Designing a helical minibinder against monotreme interleukin-1

The chemical problem at this site is one of mixed character. Our target, interleukin-1 from Monotremata, presents aromatic and aliphatic side chains interspersed with charged ones, chiefly arginines. A binder has to cover the oily groups without stranding the charges. Every structure and binding effect we discuss is a prediction, and none is an experimental measurement.

The target sequence: MCSLPLARYYIIKNAEQKALYLRNDQLLAGDPGTENGSPERVCVLPNRALDPSKFPIIIGIQGGSRCLACAETGEEPKLQLEDVTIEDLYKGGERATRFTFYRSSCGDAFRLEAAARPGWFLCTPPEPWQPLALSSEAGASTRTQFYFELSR

The starting binder, 65 residues long: VSEEFLQDFDFWIKMNAEILKSFIKREAREARESGGGSAGEFKRKIREALEEEAEEMLEEFEAQQ

Modelled complex:
């Protein structure tokens, strides 16, 4: 039986240099500062059931014990944090599609498109310390632009 | 090495190449705009980014052994 691969860990920041912080069971985008603690280190594994040229990734927090999900809650999808391990999703193939985001280049930044809802991208609201969300206004807004910094 | 290792290795090489390109573009833009970046500092930042990724790849190889 093949061993599981090691995930890669990153600090994700938006175009305004806000990082992600886990507070009250939500990922909030806020300005880094010593009083705010350390940013959440996200862990990443590929979804190998999807087209690799689109860079399909699964994004976990808290060491991969919880993962970002695109949830159908009505007319619009919502971003949720679900208590599933990133390793189980990696093994899950196409069943992990609603936990998968396509990472695409946008200038010198990246965007993260929900694989389960094409046209919907991860975004940070303009107000500080608001939850990471999904937006359908791709292409015209820097609030969907992110940078990855490798973090051991 | 396993087939899964080779598939993941290919994925990470490609993904991290794009991340490195993003980092290089940002560092070059910041150096132009500030007028303060030196070629030595730019080279050091690039070297550090490459070395960190190499260490991650070696760790994954060792974990599969």
């Amino acid at each position: 039986m093949c061993s599981l691969p090691l995930a890669r860990y990153y600090i994700i920041k938006n175009a305004e240099q806000k990082a992600l912080y886990l507070r009250n069971d939500q990922l909030l985008a806020g300005d880094p500062g010593t009083e705010n603690g350390s940013p959440e280190r996200v862990c990443v594994l590929p979804n190998r059931a999807l087209d690799p040229s689109k860079f399909p990734i699964i994004i976990g927090i808290q060491g991969g014990s919880r993962c970002l999900a695109c949830a159908e809650t009505g007319e619009e999808p919502k971003l949720q944090l679900e208590d599933v391990t990133i390793e189980d999703l990696y093994k899950g193939g196409e069943r992990a599609t609603r936990f998968t985001f396509y990472r695409s280049s946008c200038g010198d930044a990246f965007r993260l498109e929900a694989a389960a809802r094409p046209g919907w991208f991860l975004c940070t609201p303009p107000e500080p310390w608001q939850p990471l969300a999904l937006s359908s206004e791709a292409g015209a807004s820097t609030r969907t632009q992110f940078y990855f910094e490798l973090s051991r | 090495v396993s087939e899964e290792f080779l598939q993941d290795f290919d994925f990470w090489i490609k993904m991290n190449a794009e991340i490195l390109k993003s980092f290089i573009k940002r560092e070059a833009r910041e150096a132009r705009e500030s007028g303060g970046g030196s070629a030595g500092e730019f080279k050091r930042k690039i070297r550090e980014a490459l070395e960190e990724e190499a260490e991650e790849m070696l760790e994954e190889f060792e974990a599969q052994q």

The binder's first helix lies across the site, while its second offers glutamates to the target's Arg8 and Arg152. Swaps always refer to the binder, and each variant is built on, and compared with, the best design so far.

1. We begin with Lys14Glu + Glu60Thr. Lys14 rests on the target's Phe55, while Glu60 touches Pro5 and Leu6 and forms a salt bridge with Arg8. Under these swaps, predicted affinity goes down. Glu14 still meets Phe55, but Thr60 offers Arg8 only a hydrogen bond. The lost charge pairing may matter, though either swap could be responsible.

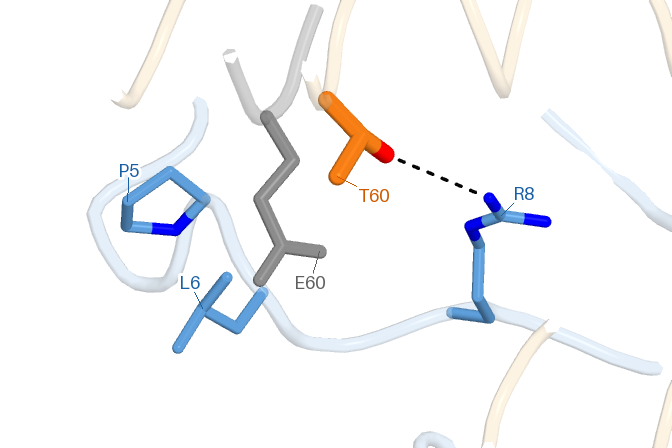
Glu60Thr beside Pro5, Leu6 and Arg8, with the old side chain gray, the new one orange and target residues blue. Here and below, any dashes link polar atoms that lie close in one sampled model; the description keeps to bonds found in a majority of the models.

2. In Ser22Phe + Lys25Tyr, we replace a serine that touches the target's Phe110 and hydrogen-bonds to the Asp108 backbone, and a lysine lying against Asp108. The computed result is a large loss in affinity. The model cannot place this binder reliably. Perhaps the rings crowd the loop, and phenylalanine cannot supply serine's hydrogen bond.

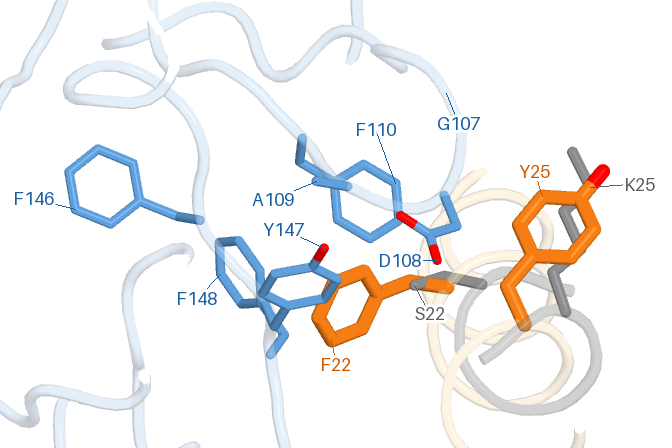
Ser22Phe + Lys25Tyr laid onto the earlier design's pose, near the target's Asp108, Phe110 and Tyr147.

3. Next comes Asp8Leu + Glu53Asp. Asp8 pairs with the target's Arg48 and hydrogen-bonds to Tyr90, and Glu53 pairs with Arg8. For predicted binding, this is likely a wash. Leu8 nestles against Pro5, Pro46 and Tyr90, while Asp53 hardly reaches Arg8. Nonpolar contact may make up for the lost salt bridges.

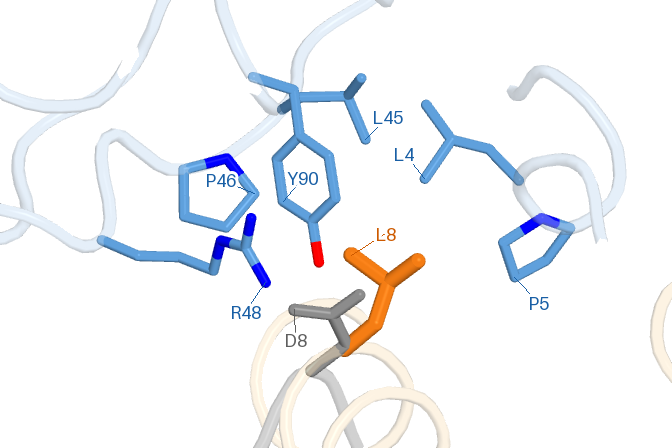
Asp8Leu among the target's Pro5, Pro46, Arg48 and Tyr90.

4. Phe11Tyr + Glu60Gly alters the ring that sits on the target's Pro46, Phe55 and Ile57, along with the glutamate paired to Arg8. According to the structural model, this decreases binding. No dependable pose emerges. A hydroxyl may be unwelcome in that oily patch, while glycine removes a charge and tends to destabilize helices.

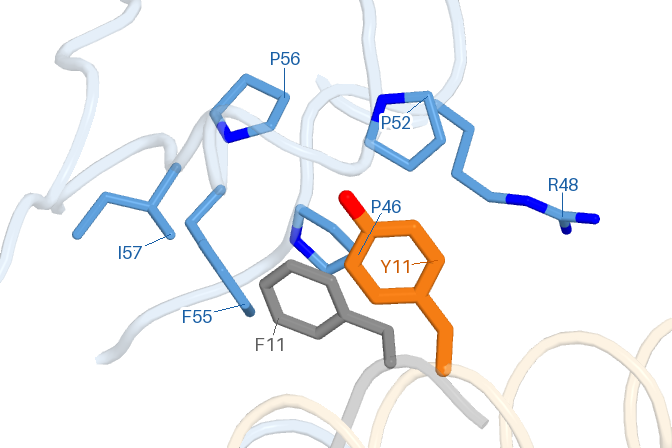
Phe11Tyr near the target's Pro46, Phe55 and Ile57.

5. Now take Trp12Val + Glu60His. Trp12 spans the target's Arg8, Tyr10, Val44 and Pro46, and Glu60 again starts out paired with Arg8. The modelled strength of binding shrinks. Val12 reaches only Leu6 and Arg8, and His60 hydrogen-bonds to the Pro5 backbone with no salt bridge. We cannot separate the two effects.

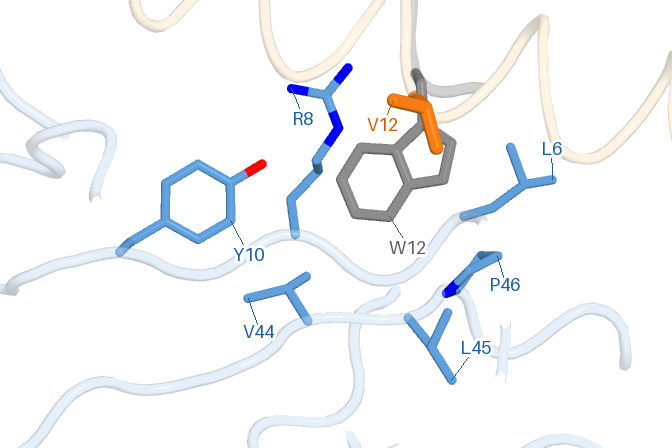
Trp12Val with the target's Leu6, Arg8, Tyr10, Val44 and Pro46.

6. Glu4Gln + Glu53Asp changes glutamates that meet the target's Arg48 and Arg8, respectively. The variant is predicted to be affinity-preserving. Gln4 still leans on Arg48, and this time Asp53 keeps the salt bridge. The charge at position 4 appears dispensable.

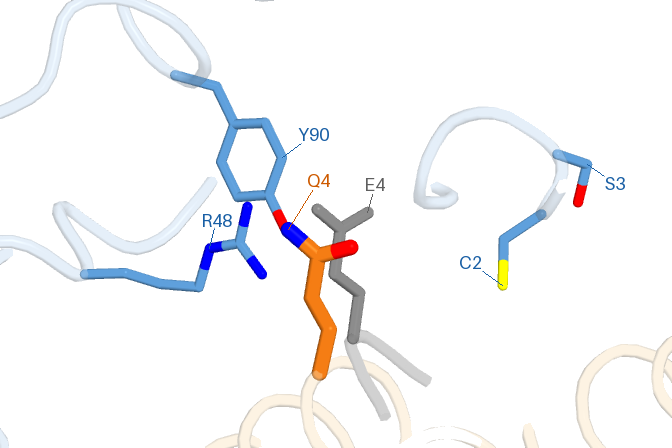
Glu4Gln beside the target's Arg48 and Tyr90.

7. In Glu4Val + Gln7Glu, Glu4 starts against the target's Arg48, which Gln7 only grazes. Expected affinity holds steady. Val4 keeps its contact and Glu7 gains a salt bridge to Arg48. That brings no net benefit, perhaps because the binder's Asp8 already pairs with this arginine.

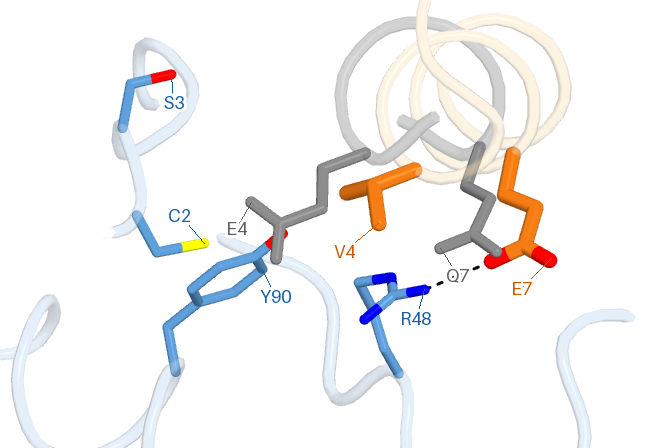
Glu4Val + Gln7Glu near the target's Arg48 and Tyr90.

8. Glu4Asp + Lys14Arg preserves both charges, at positions touching the target's Arg48 and Phe55, respectively. The prediction is essentially no change in affinity. Asp4 forms a salt bridge with Arg48, and Arg14 lies on Phe55 as lysine does. Both positions seem to tolerate conservative swaps.

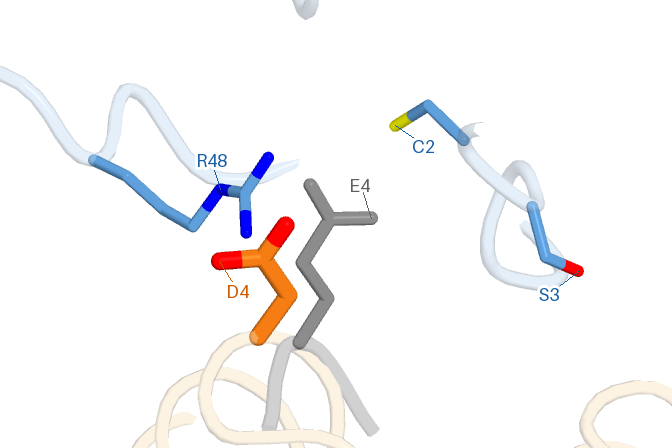
Glu4Asp next to the target's Arg48.

9. Trp12Asn + Lys25Leu removes the indole covering the target's Arg8, Tyr10, Val44 and Pro46, and the lysine beside Asp108. In predicted binding, this is an improvement, and we carry both swaps forward. Asn12 touches just Arg8, and Leu25 scarcely meets Asp108. Elsewhere, the binder's Met15 gains Val44 and Phe148, and Ile19 gains Leu150. The helix may settle better without tryptophan, although the valine variant shows that a smaller residue is no guarantee.

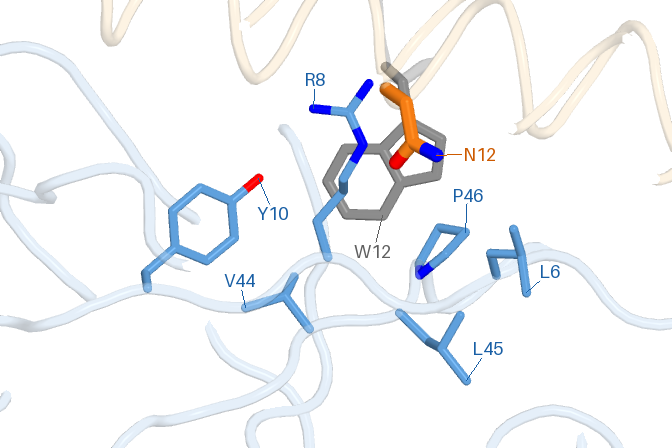
Trp12Asn among the target's Leu6, Arg8, Tyr10, Val44 and Pro46.

10. Consider Glu4Tyr + Asp8Leu. In the best design so far, both acids pair with the target's Arg48, and Asp8 also hydrogen-bonds to Tyr90. According to the model, binding is about unaffected. Tyr4 moves onto Tyr90, and Leu8 onto Leu6 and Leu45. Again, nonpolar contacts seem able to stand in for polar ones here.

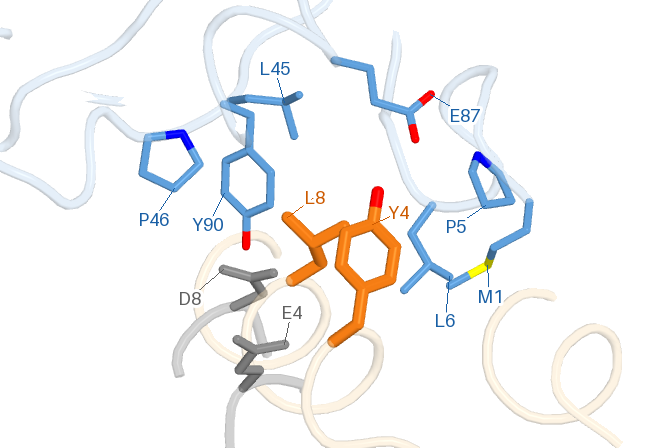
Glu4Tyr + Asp8Leu near the target's Leu6, Leu45 and Tyr90.

11. With Asn16Ala + Glu18Lys, we change an asparagine hydrogen-bonded to the target's Tyr10 and a glutamate resting on Phe110. The predicted strength of binding grows substantially, and both swaps stay. Ala16 only brushes Arg8, while Lys18 stretches across Phe55, Arg103 and Phe110, despite sharing Arg103's charge. Lysine's long chain may suit the aromatic rings and alanine may steady the helix, but neither can take sole credit.

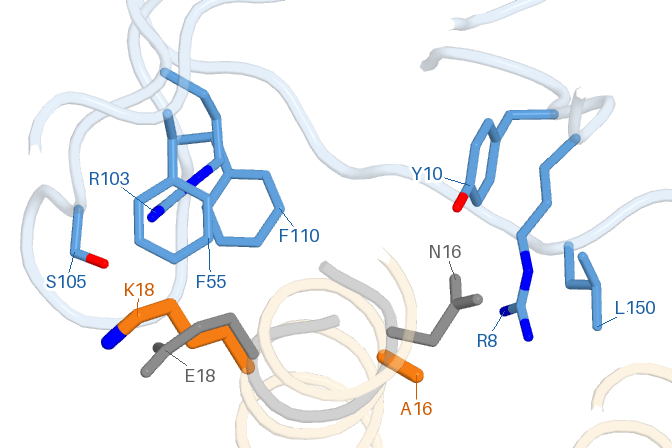
Asn16Ala + Glu18Lys with the target's Arg8, Tyr10, Phe55, Arg103 and Phe110.

12. Phe11Ile + Arg29Lys replaces the ring on the target's Pro46, Phe55 and Ile57, and the arginine paired with Asp108. The model marks this variant as strongly affinity-lowering. Its pose is too uncertain to read contacts from. A branched side chain may fill the patch poorly, though the lysine could also contribute.

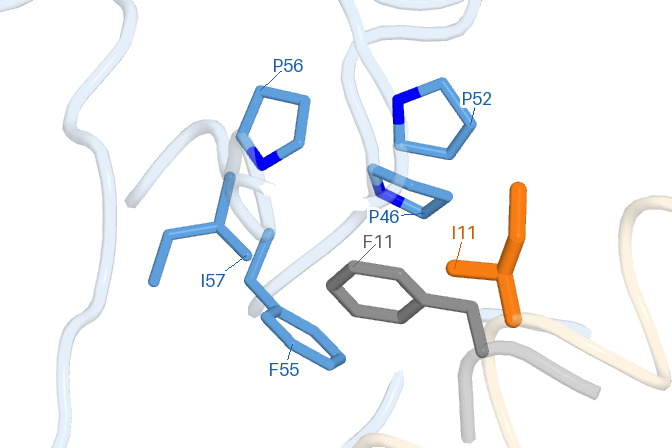
Phe11Ile beside the target's Pro46, Phe55 and Ile57.

13. We turn to Asn12Gln + Glu56Gln. Asn12 now hydrogen-bonds to the backbone of the target's Leu6 and touches Arg8, while Glu56 touches Arg8 and pairs with Arg152. Computed affinity goes down. Gln12 adds a hydrogen bond to the Val44 backbone, but Gln56 reduces its salt bridge to a hydrogen bond. The missing charge is one plausible cause.

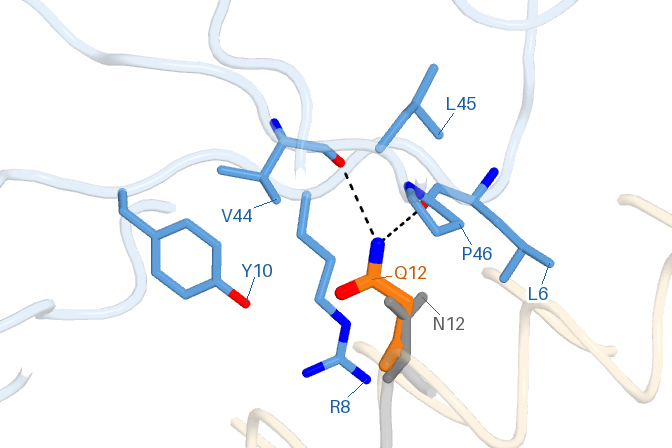
Asn12Gln near the target's Leu6, Arg8 and Val44.

14. In Phe9Leu + Glu60Asp, the phenylalanine only skims the target's Leu6, while the glutamate touches Leu6 and pairs with Arg8. We see a large predicted loss in affinity. Both new residues keep those interactions, so the contacts do not explain it. Phe9 might support the binder's own fold, or aspartate might suit the helix less well.

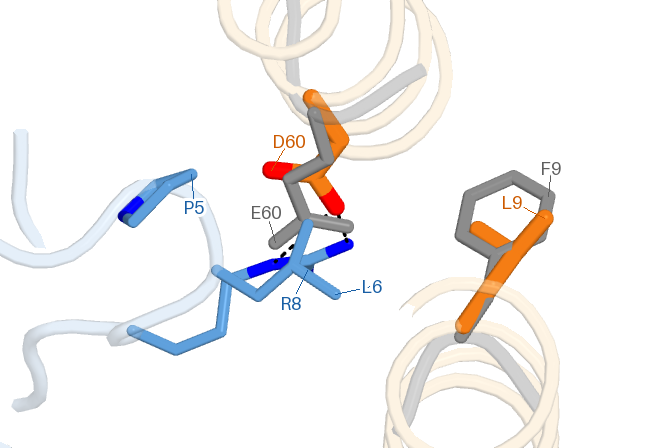
Phe9Leu + Glu60Asp with the target's Pro5, Leu6 and Arg8.

15. Now we have Lys14Arg + Ile19Glu + Glu59Asp. Lys14 lies on the target's Phe55, Ile19 on Tyr10, Phe110 and Phe148, and Glu59 pairs with Arg152. This is likely an improvement in predicted binding, and all three swaps are kept. Arg14 and Asp59 retain their partners. Glu19 still touches the three rings, while adding a hydrogen bond to Tyr10 and a salt bridge to Arg103. Satisfying polar groups amid an aromatic patch is an attractive explanation, though this swap is never tested alone.

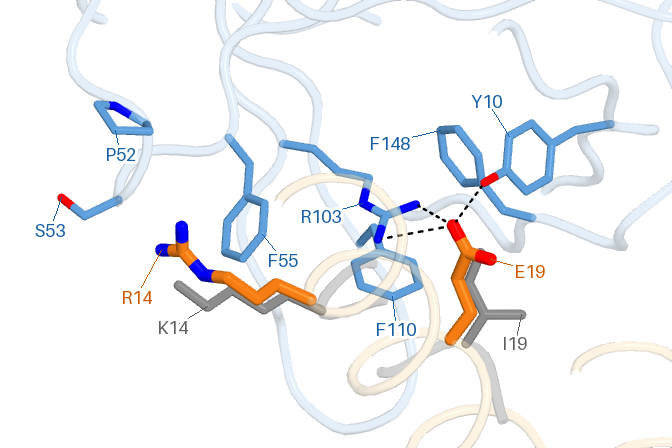
Lys14Arg + Ile19Glu among the target's Tyr10, Phe55, Arg103, Phe110 and Phe148.

16. Next is Phe11Val + Met57Gln + Asp59Tyr. Phe11 covers the target's Pro46, Phe55, Pro56 and Ile57, Met57 barely reaches Arg8, and Asp59 pairs with Arg152. According to the model, binding decreases sharply. Val11 holds only Pro46, Gln57 stays marginal, and Tyr59 touches Arg152 without a salt bridge. Uncovering the oily patch probably hurts, in keeping with the other variants lacking Phe11.

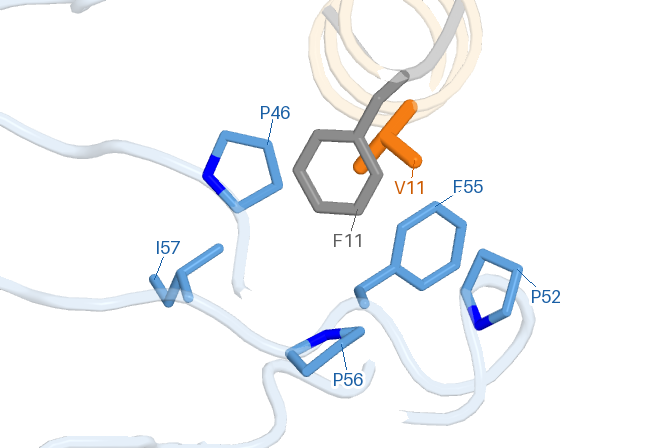
Phe11Val beside the target's Pro46, Phe55, Pro56 and Ile57.

17. Phe9Arg + Glu53Asp changes a ring at the fringe of the target's Leu6 and a glutamate paired with Arg8. The expected strength of binding shrinks greatly. Arg9 remains peripheral, and Asp53 has no lasting target contact. Since earlier variants tolerate Glu53Asp, even without its salt bridge, suspicion falls on losing Phe9, although the surrounding design has changed.

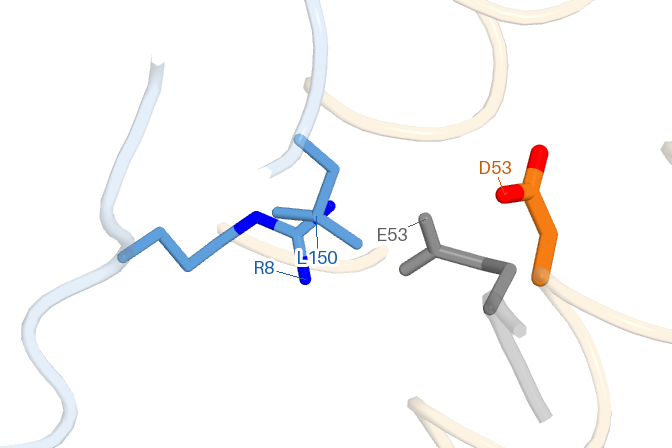
Glu53Asp near the target's Arg8 and Leu150.

18. In Asn12Asp + Lys18Ser, the asparagine bonds to the backbone of the target's Leu6 and touches Arg8, and the lysine spans Phe55 and Phe110. The variant is predicted to be affinity-lowering. Asp12 stays against Arg8 but loses the hydrogen bond, as its side chain has no donor. Ser18 keeps Phe110 and hydrogen-bonds to Arg103, but leaves Phe55. Either loss could matter.

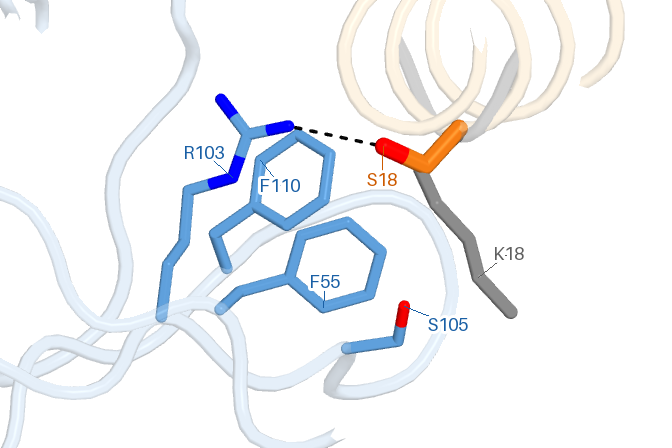
Lys18Ser with the target's Phe55, Arg103, Ser105 and Phe110.

The best design overall is variant 15, which carries Trp12Asn + Lys14Arg + Asn16Ala + Glu18Lys + Ile19Glu + Lys25Leu + Glu59Asp. It is predicted to bind far better than the start, with a confidently modelled interface.

Its sequence: VSEEFLQDFDFNIRMAAKELKSFILREAREARESGGGSAGEFKRKIREALEEEAEEMLDEFEAQQ

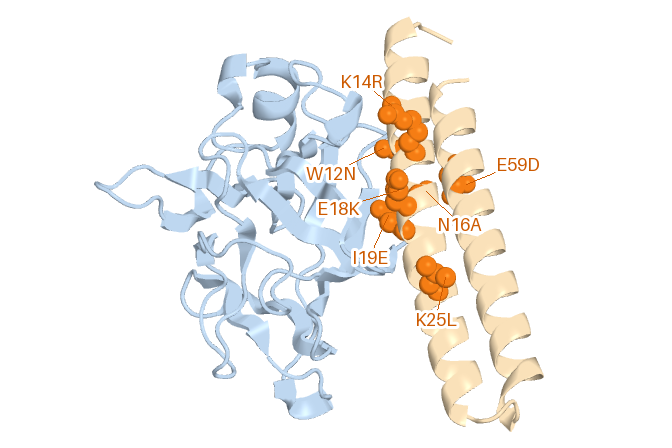
The whole final complex, with the target pale blue, the binder pale orange and side chains that differ from the start as orange spheres.

So what does this target want? Bearing in mind that the swaps come in groups, the predictions favor a nonpolar center, with the binder's Phe11 and Met15 on the target's Phe55 and Ile57. Beside it, they favor long side chains at binder positions 14 and 18 lying on aromatic rings, and a glutamate at 19 that reaches the target's Tyr10 and Arg103. The preferred design has asparagine at 12, bonded to the target's backbone, and a small alanine at 16.

Around that center, the predictions favor acids at binder positions 56, 59 and 60, facing the target's Arg152 and Arg8, with glutamate preferred at 60. The binder's Ser22 and Arg29 hold the Asp108 loop, while positions 4 and 8 accept either acidic or nonpolar side chains. The changes to avoid, on these predictions, are replacing Phe11, putting rings at both 22 and 25, neutralizing those second-helix acids, and removing Phe9, which seems to matter even though it hardly touches the target.